# Reworking a nanobody against a DUF2218 domain-containing protein

The target is a DUF2218 domain-containing protein from Hyphomicrobiales, and the sequence shown may be one domain of it. The binder is a nanobody (VHH) of 118 residues. Both are numbered sequentially along the chains below, not by an antibody scheme.

Target: MAIQSRTLIQTDHASKYLQQLAKHWSHKLADLTFDETTAHIPFRQGVILDMFANKDALEVQFITTDEDDALKMEGVFDRHLERFAFRETLHIDWHRKTLA

Starting nanobody: QVQLQESGGGLVQAGGSLRLSCAASAANFELYLVGWYRQAPGKERAAAAAALLLDFGLAADSVKGRFTISRDNAKNTVYLQMNSLKPEDTAVYYCAARYVLGGPRFYWGQGTQVTVSS

Predicted complex (target, then binder):
Amino acid sequence: MAIQSRTLIQTDHASKYLQQLAKHWSHKLADLTFDETTAHIPFRQGVILDMFANKDALEVQFITTDEDDALKMEGVFDRHLERFAFRETLHIDWHRKTLA
Amino acid sequence: QVQLQESGGGLVQAGGSLRLSCAASAANFELYLVGWYRQAPGKERAAAAAALLLDFGLAADSVKGRFTISRDNAKNTVYLQMNSLKPEDTAVYYCAARYVLGGPRFYWGQGTQVTVSS
């Protein structure tokens, strides 16, 4: 069973935040890849973050193994993004779906 | 390995509606997320595209309440219903697919032009 968490965050600075987040986690994760528009961040087996930076939004997806882990990882993401996005207030609204 | 083809674009008056289709050639289409994106004239597709709607019903503020996405897995097709069109909605519209479990790969369609006249 996998839980999919997704959000679309409105911002003109999506690429900057994507790169800051990916660079922050790159110090600990061997299989992490990113460029100016995409990031693929496998935290551990079954827990994967993907981001896509658009002109006016940051697309975010987590895959997690259960709902408790989904809530935890969403919180991890929110806190890290808020730290980098100190000049603006971002609205983060997560939508969850269980995958078969 | 996934091929996408948009259709349904064209010229429409402001206030009008259009429905775009994104037909996919893929085994196990249900394992792909499909979103709609648009690019104003003169911009590169992937990095400059504005996200419009994702398969989860997530929508950019500029189209919220006016555009709706729907999906028919039996036909390997995703639709974008666009209502209350405005001249600023004029763009090339793309669908793009990615694996539901993530990964860096996107599969992009060729795009369809939508032009909204005053």
């Amino acid at each position: 069973m996998a839980i999919q968490s997704r959000t679309l965050i409105q911002t003109d600075h999506a690429s900057k935040y994507l790169q800051q987040l990916a660079k922050h986690w790159s110090h600990k994760l061997a299989d992490l890849t990113f460029d100016e528009t995409t990031a693929h961040i496998p935290f551990r087996q079954g827990v994967i973050l993907d981001m896509f930076a658009n002109k006016d939004a940051l697309e975010v997806q987590f895959i997690t193994t259960d709902e408790d882990d989904a809530l935890k990882m969403e919180g991890v993401f929110d806190r890290h993004l808020e730290r980098f996005a100190f000049r603006e207030t971002l609205h983060i609204d997560w939508h969850r779906k269980t995958l078969a | 390995q996934v091929q996408l083809q948009e259709s349904g674009g064209g010229l429409v008056q402001a206030g009008g509606s259009l429905r775009l289709s994104c037909a996919a050639s893929a085994a196990n289409f249900e394992l792909y997320l499909v979103g709609w994106y648009r690019q104003a004239p003169g911009k590169e597709r992937a990095a400059a595209a504005a996200a419009l709607l994702l398969d989860f019903g997530l929508a950019a503020d500029s189209v919220k309440g006016r555009f709706t996405i729907s999906r028919d897995n039996a036909k390997n097709t995703v639709y974008l219903q666009m209502n209350s069109l405005k001249p600023e909605d004029t763009a090339v519209y793309y669908c793009a697919a990615r694996y539901v479990l993530g990964g860096p790969r996107f599969y992009w369609g060729q795009g369809t032009q939508v032009t909204v006249s005053s």

Everything here is computed, not measured: the structures are modelled, and the outcomes are predictions of binding taken from how a model rates each interface.

## The site

The nanobody sits mostly on target strands, where greasy and charged side chains alternate. The target offers nonpolar L8, F52, I63 and L99, basic R6, H40, H95 and K97, and acidic D50 and E59.

In the starting model, CDR2 covers the basic end: L54, F56 and L58 all pack on target R6, and F56 also reaches H95 and K97. CDR3 lies along the neighbouring strands. There V100 hydrogen-bonds through its backbone to target Q61, and G103 does the same to target D50. F106 and framework W108 pack on target F52, and framework Y37 joins them while hydrogen-bonding to target E59.

## G to L at position 103

G103 is a CDR3 glycine whose backbone hydrogen-bonds to target D50. The G103L mutant has a predicted affinity decreased relative to the parent sequence, which stays as it was. L103 packs on target H40 instead, and the bond to D50 is gone. A likely reason is that a greasy side chain is poor compensation for a lost polar contact beside an acid.

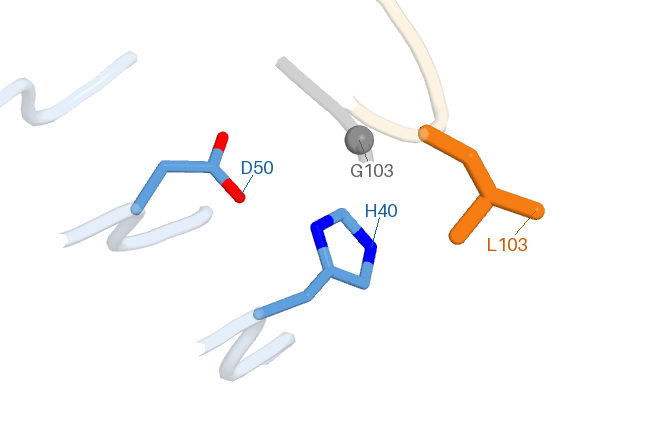
Close-up of G103L with target residues H40 and D50; the old side chain is gray, the new one orange and the target blue. Only one of the repeated predictions is pictured each time, with dashes for its possible hydrogen bonds; the text goes by what most predictions agree on, which may be fewer bonds.

## D to L at position 55, V to A at position 100

D55, in CDR2, only grazes target R6. V100, in CDR3, packs on target L99 and hydrogen-bonds through its backbone to Q61. On this prediction, the two substitutions together would make binding much weaker, and neither is kept. L55 still makes only glancing contact, now with R6 and E59. A100 keeps the backbone bond to Q61 and adds one to Q4, but loses the packing on L99. The smaller side chain may leave that patch underfilled, though the pair can't be separated here.

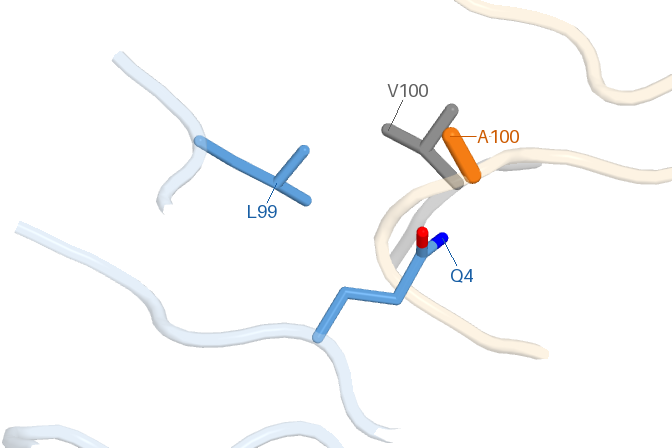
Close-up of V100A with target residues Q4 and L99.

## F to A at position 106

F106, near the end of CDR3, packs its ring on target F52. The F106A mutant, scored against the target, shows a predicted gain in affinity, so A106 joins the parent sequence. The new alanine has no lasting contact with the target. The contacts therefore don't explain the gain; they show only that the model can do without this ring.

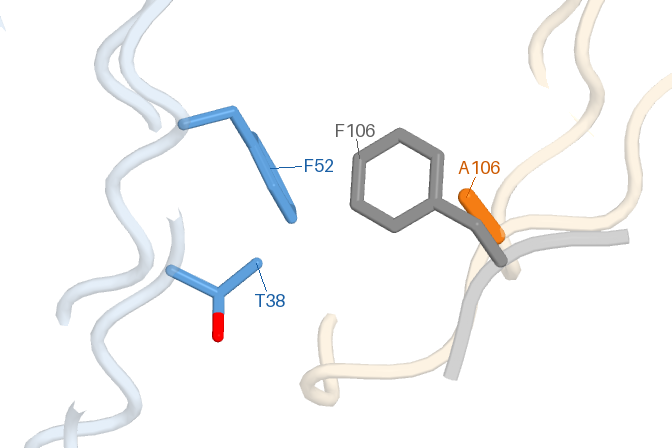
Close-up of F106A with target residues T38 and F52.

## R to H at position 98, G to S at position 102

R98, in CDR3, packs on target F52 and forms a salt bridge with target E59. Its neighbour G102 lightly touches D50 and Q61. With both substitutions, this binder is predicted to grip the target far worse, and the parent sequence is retained. H98 makes no stable contact, S102 only brushes H40 and D50, and the backbone bonds of V100 and G103 disappear. Loss of the arginine's charge pairing is a plausible cause, but the contribution of S102 is unknown.

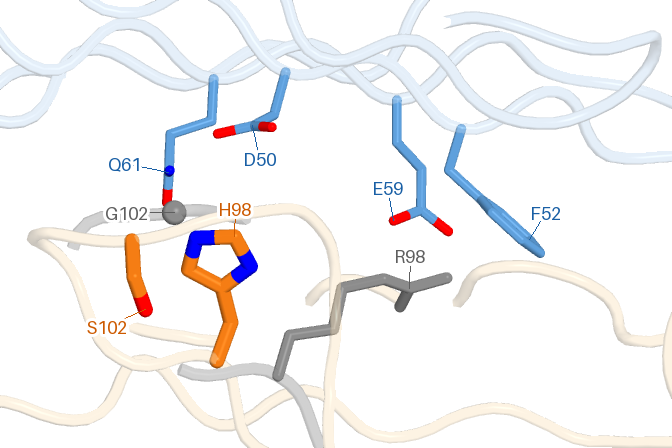
Close-up of R98H and G102S with target residues D50, F52, E59 and Q61.

## F to E at position 56, G to N at position 57

These CDR2 neighbours differ: F56 packs on target R6 and K97, while G57 has no stable contact. The double mutant has a predicted affinity increased relative to the parent sequence, and both substitutions are carried forward. E56 holds no steady contact, whereas N57 packs on target H95 and hydrogen-bonds to it through its backbone. An acid near a basic patch may also help through charge, but the pair was tried only together, so neither can claim the gain.

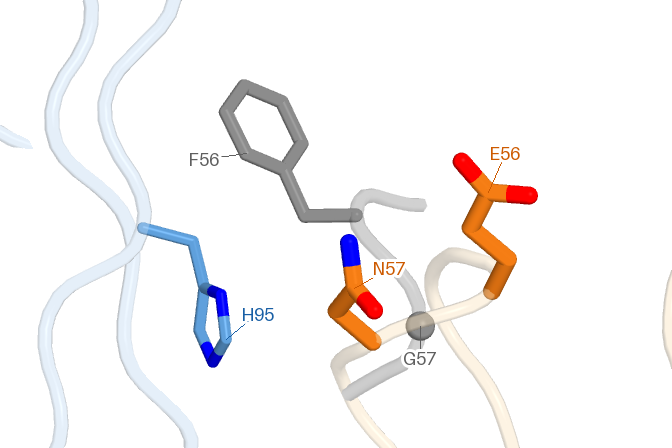
Close-up of F56E and G57N with target residue H95, the old binder laid onto the new pose.

## N to Q at position 57, L to I at position 58

N57 now has its backbone bond to target H95, and L58 packs on target R6, T7 and H95. On this prediction, the double substitution would make binding much weaker, and the parent sequence stands. Q57 gains side-chain hydrogen bonds to Q4 and R6, and I58 keeps the greasy packing, so local contacts look good. However, the bond to H95 is lost, and D55 now lies close to target E59, where two negative charges would be expected to repel.

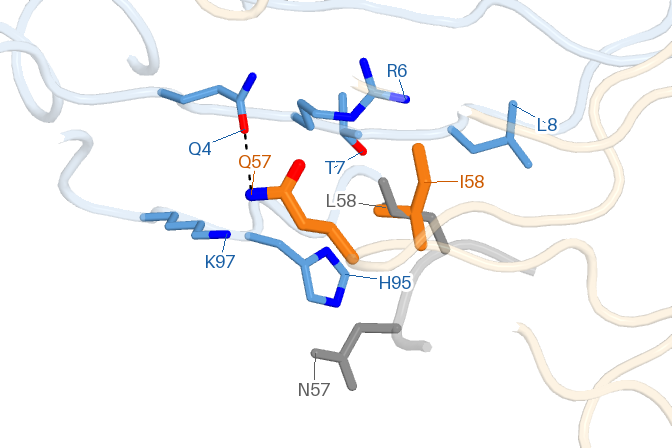
Close-up of N57Q and L58I with target residues Q4, R6, T7, L8, H95 and K97.

## G to S at position 103, P to G at position 104

G103 again supplies the backbone bond to target D50, and P104 packs on target H40. This double mutant, scored against the target, shows a predicted loss in affinity and is not adopted. S103 packs on H40 but no longer bonds to D50, and G104 touches nothing steadily. Removing the proline's nonpolar surface may add to the cost of the lost bond, though the two effects are not separated.

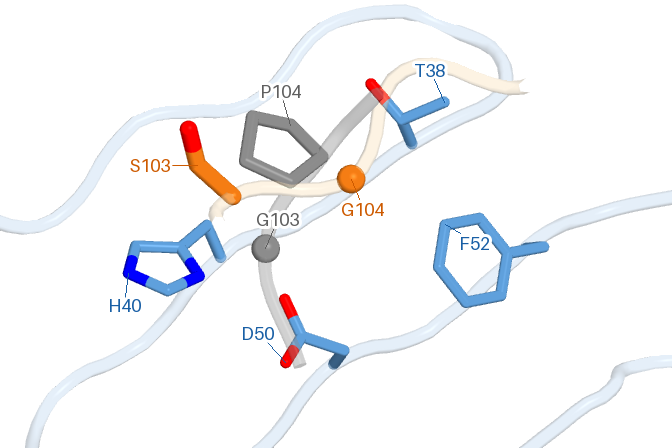
Close-up of G103S and P104G with target residues T38, H40, D50 and F52.

## R to Y at position 98

R98 still packs on target F52 and pairs with target E59; here it is changed alone. With R98Y, this binder is predicted to grip the target far worse, so arginine remains. Y98 keeps the packing on F52 but has no positive charge to offer E59. The missing salt bridge is the likeliest reason, and it fits the earlier histidine mutant too.

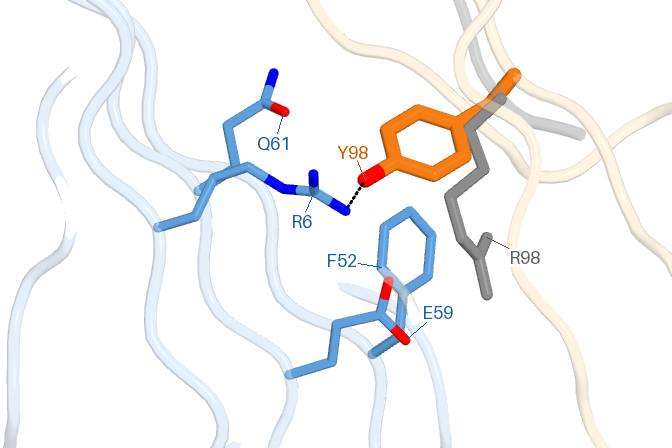
Close-up of R98Y with target residues R6, F52, E59 and Q61.

## L to Q at position 54

In the current parent sequence, L54 of CDR2 packs on target E59. The L54Q mutant has a predicted affinity decreased relative to that parent, which is left unchanged. Q54 only skims target R6, and N57 loses its backbone bond to H95, while framework D61 gains a backbone bond to Q10. The polar side chain probably gives up useful packing without finding a firm partner.

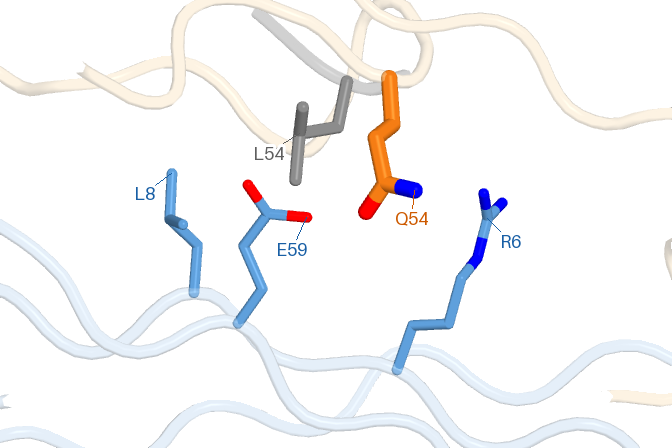
Close-up of L54Q with target residues R6, L8 and E59.

## V to I at position 100

V100 packs on target L99 and hydrogen-bonds through its backbone to Q61. On this prediction, V100I would make binding no different, and valine is kept. I100 preserves both contacts, and L54 additionally packs on target L8. One more carbon on an already greasy side chain seems simply to be tolerated.

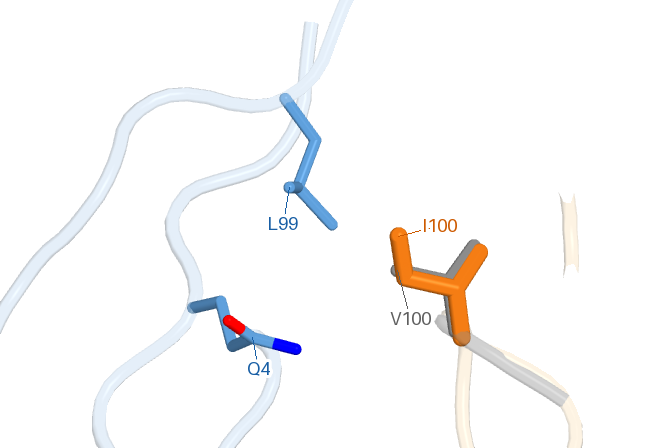
Close-up of V100I with target residues Q4 and L99.

## A to S at position 59

A59, at the end of CDR2, lightly touches target L8 and Q10. The A59S mutant, scored against the target, shows a predicted loss in affinity, and the parent sequence holds. S59 still brushes L8, but the changes spread: L54 and Y37 lose their packing on target E59, L52 moves onto L8 and E59, and D55 comes near E59. That approach of like charges may account for part of the loss.

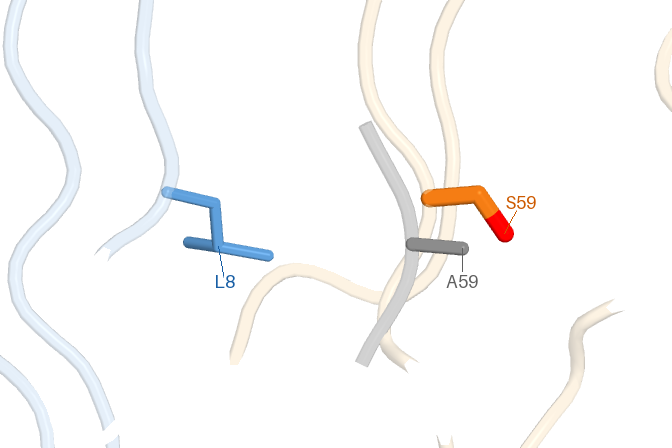
Close-up of A59S with target residue L8.

## A to L at position 50, L to Y at position 58

A50 sits beside target K55 and D56 with little contact, while L58 packs on R6, T7 and H95. With both substitutions, this binder is predicted to grip the target far worse, and neither is retained. L50 gains nothing firm. Y58 keeps the old packing and adds hydrogen bonds to H95 and to the backbone of R6, yet N57 loses its bond to H95 and A51 its packing on N54. The larger side chains may disturb the fit of CDR2.

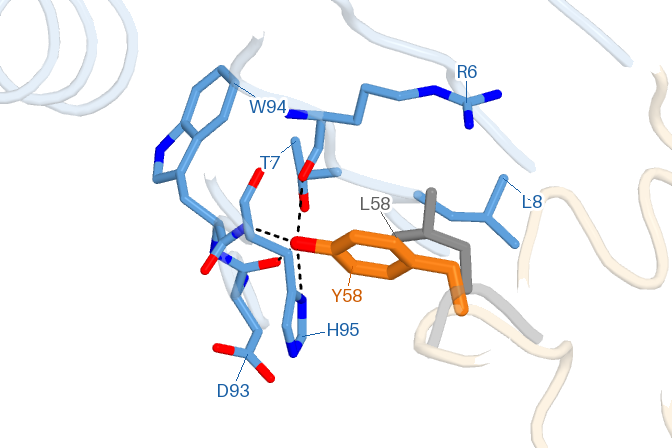
Close-up of L58Y with target residues R6, T7, L8, D93, W94 and H95.

## D to F at position 55, G to Q at position 103

D55 grazes target R6 and K97, and G103 bonds through its backbone to target D50. This double mutant has a predicted affinity much decreased relative to the parent sequence, which is unchanged. F55 packs on R6 and E59, and E56 gains a salt bridge with R6, but Q103 has no stable contact and the D50 bond is lost. L54 also leaves E59. The added contacts evidently don't offset these losses in the model.

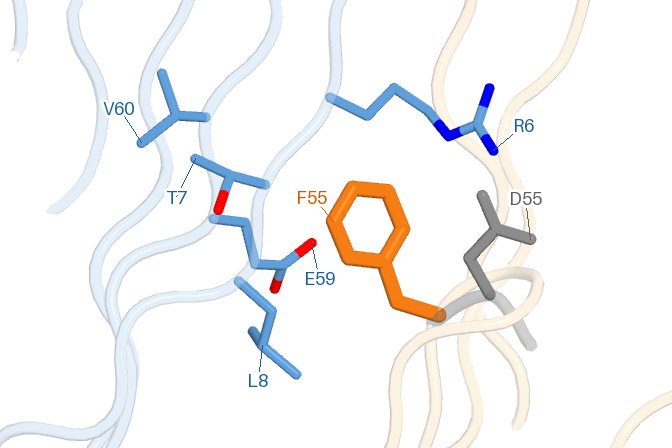
Close-up of D55F with target residues R6, T7, L8, E59 and V60, the old binder laid onto the new pose.

## D to N at position 55, N to R at position 57

D55 lies lightly against the basic residues R6 and K97, and N57 holds target H95. On this prediction, the two substitutions would make binding much weaker, and the parent sequence remains. The model can't place either new side chain reliably, so no contacts can be read. Still, the pair removes a negative charge and adds a positive one near a basic patch, which would be expected to be unfavorable.

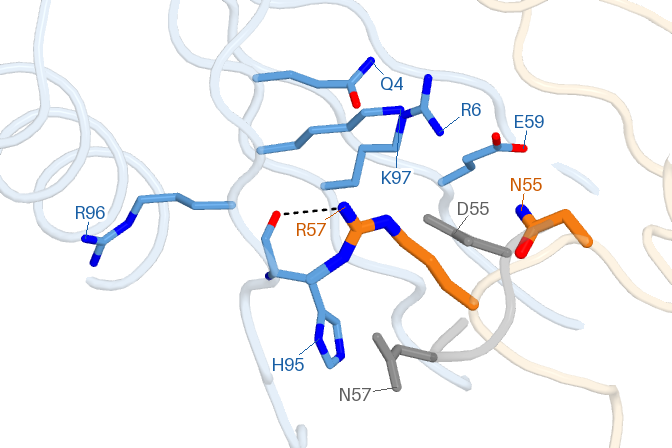
Close-up of D55N and N57R with target residues Q4, R6, E59, H95, R96 and K97.

## L to Y at position 58

This is the earlier tyrosine without its partner at position 50; L58 packs on target R6, T7 and H95. The L58Y mutant, scored against the target, shows a large predicted loss in affinity, and leucine stays. Y58 now packs only on L8, and L54 and A51 lose their packing on E59 and N54. Tyrosine's extra bulk is a reasonable suspect, since it is costly here even alone.

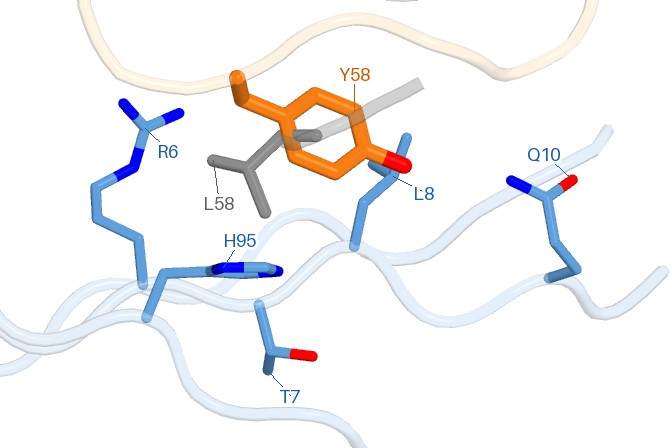
Close-up of L58Y with target residues R6, T7, L8, Q10 and H95.

## Y to N at position 99, L to F at position 101

Y99 has no stable contact, while L101 lightly touches a greasy pocket of target A2, I48, I63 and L99, along with Q61. With both substitutions, this binder is predicted to grip the target worse, and neither is carried forward. F101 packs on L99, but the R98 salt bridge with E59 and the N57 bond to H95 are both lost. Losing that charge pair could explain the drop; which substitution causes it is unclear.

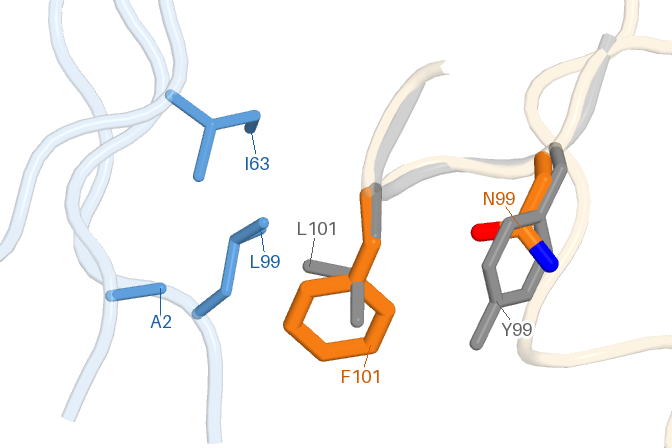
Close-up of Y99N and L101F with target residues A2, I63 and L99.

## L to M at position 101

L101 is now changed alone, from the same light contacts. The L101M mutant has a predicted affinity matched to the parent sequence, which is kept. M101 packs on target A2, and V100 gains a backbone bond to Q4. Methionine is similar in size and also nonpolar, which probably explains why it is accepted.

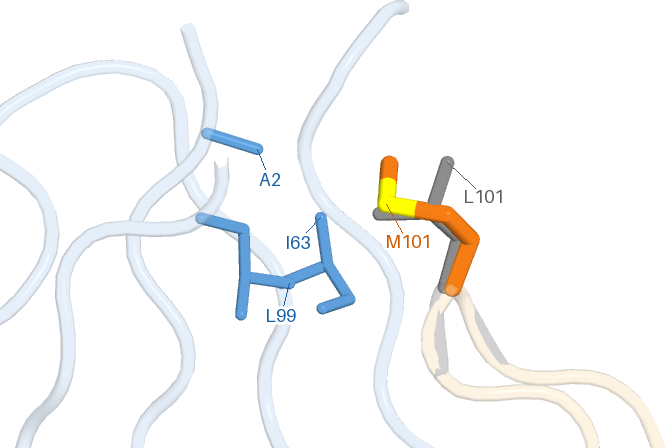
Close-up of L101M with target residues A2, I63 and L99.

## D to W at position 55

D55 has only its light contact with target R6 and K97. On this prediction, D55W would make binding much weaker, and aspartate is retained. W55 packs on R6, E59 and V60 and gains a backbone bond to R6, but L54 loses E59 and A51 loses N54. A bulky ring seems to buy its own contacts at its neighbours' expense.

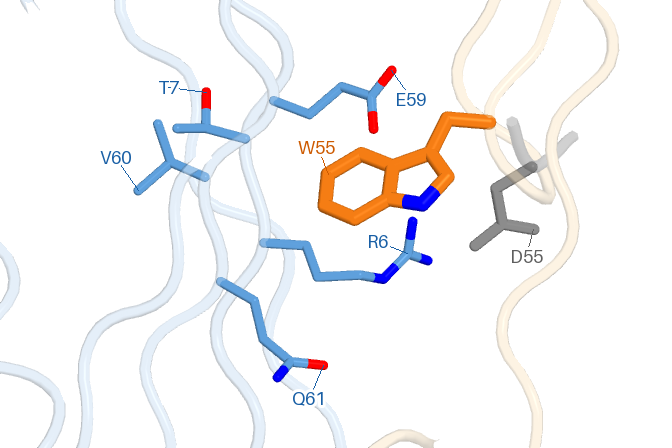
Close-up of D55W with target residues R6, T7, E59, V60 and Q61, the old binder laid onto the new pose.

## N to S at position 57, L to F at position 58

N57 packs on and bonds to target H95, and L58 packs beside it. This double mutant, scored against the target, shows a predicted loss in affinity, so the parent sequence stands. S57 hydrogen-bonds to R6 instead of H95, and F58 packs on R6, T7, L8 and H95. As with glutamine at 57, D55 ends up near E59, a likely source of repulsion.

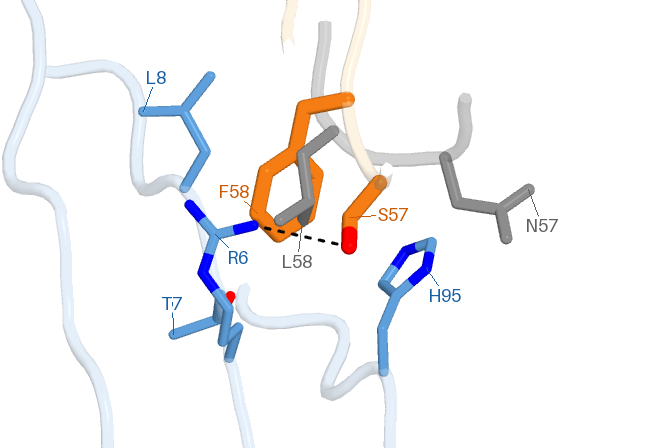
Close-up of N57S and L58F with target residues R6, T7, L8 and H95.

## The final design

The best design carries F56E, G57N and F106A, and its predicted binding is far better than that of the starting nanobody.

Final nanobody: QVQLQESGGGLVQAGGSLRLSCAASAANFELYLVGWYRQAPGKERAAAAAALLLDENLAADSVKGRFTISRDNAKNTVYLQMNSLKPEDTAVYYCAARYVLGGPRAYWGQGTQVTVSS

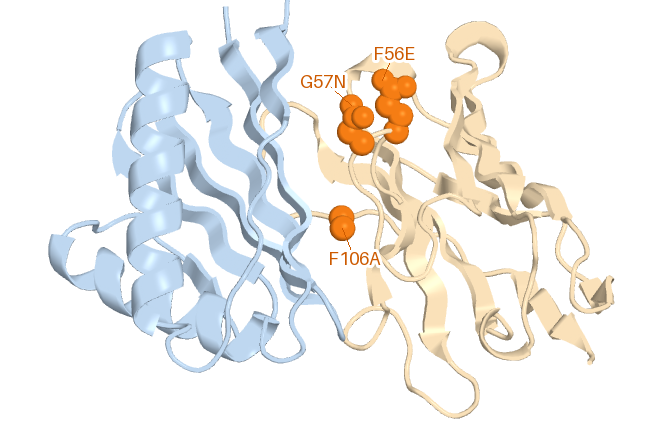
The whole final complex, target pale blue and binder pale orange, with the side chains that differ from the start as orange spheres.

## What this target wants from a binder

The predictions favor a positive charge at position 98, where arginine pairs with target E59. Tyrosine alone is much worse there, and histidine fares no better in a pair. At 103 they favor glycine, whose backbone reaches target D50; leucine, serine and glutamine all lose that bond, though only leucine was tested alone.

In CDR2, leucine suits 58. Tyrosine alone is strongly unfavorable, while isoleucine and phenylalanine were tried only alongside changes at 57. Leucine also beats glutamine at 54, and small alanine beats serine at 59. Aspartate is the best residue tried at 55: tryptophan alone is much worse, and leucine, phenylalanine and asparagine fail in pairs. Asparagine at 57, backbone-bonded to target H95, belongs to a favorable pair with glutamate at 56, but their shares remain unknown.

Positions 100 and 101 want medium-sized nonpolar side chains against the greasy strand residues: isoleucine is tolerated at 100 and methionine at 101. At 106, alanine is preferred to phenylalanine.

The main thing to avoid is judging a substitution by its own new contacts. Several mutants gain packing or hydrogen bonds yet are predicted to bind worse, often as neighbouring contacts vanish.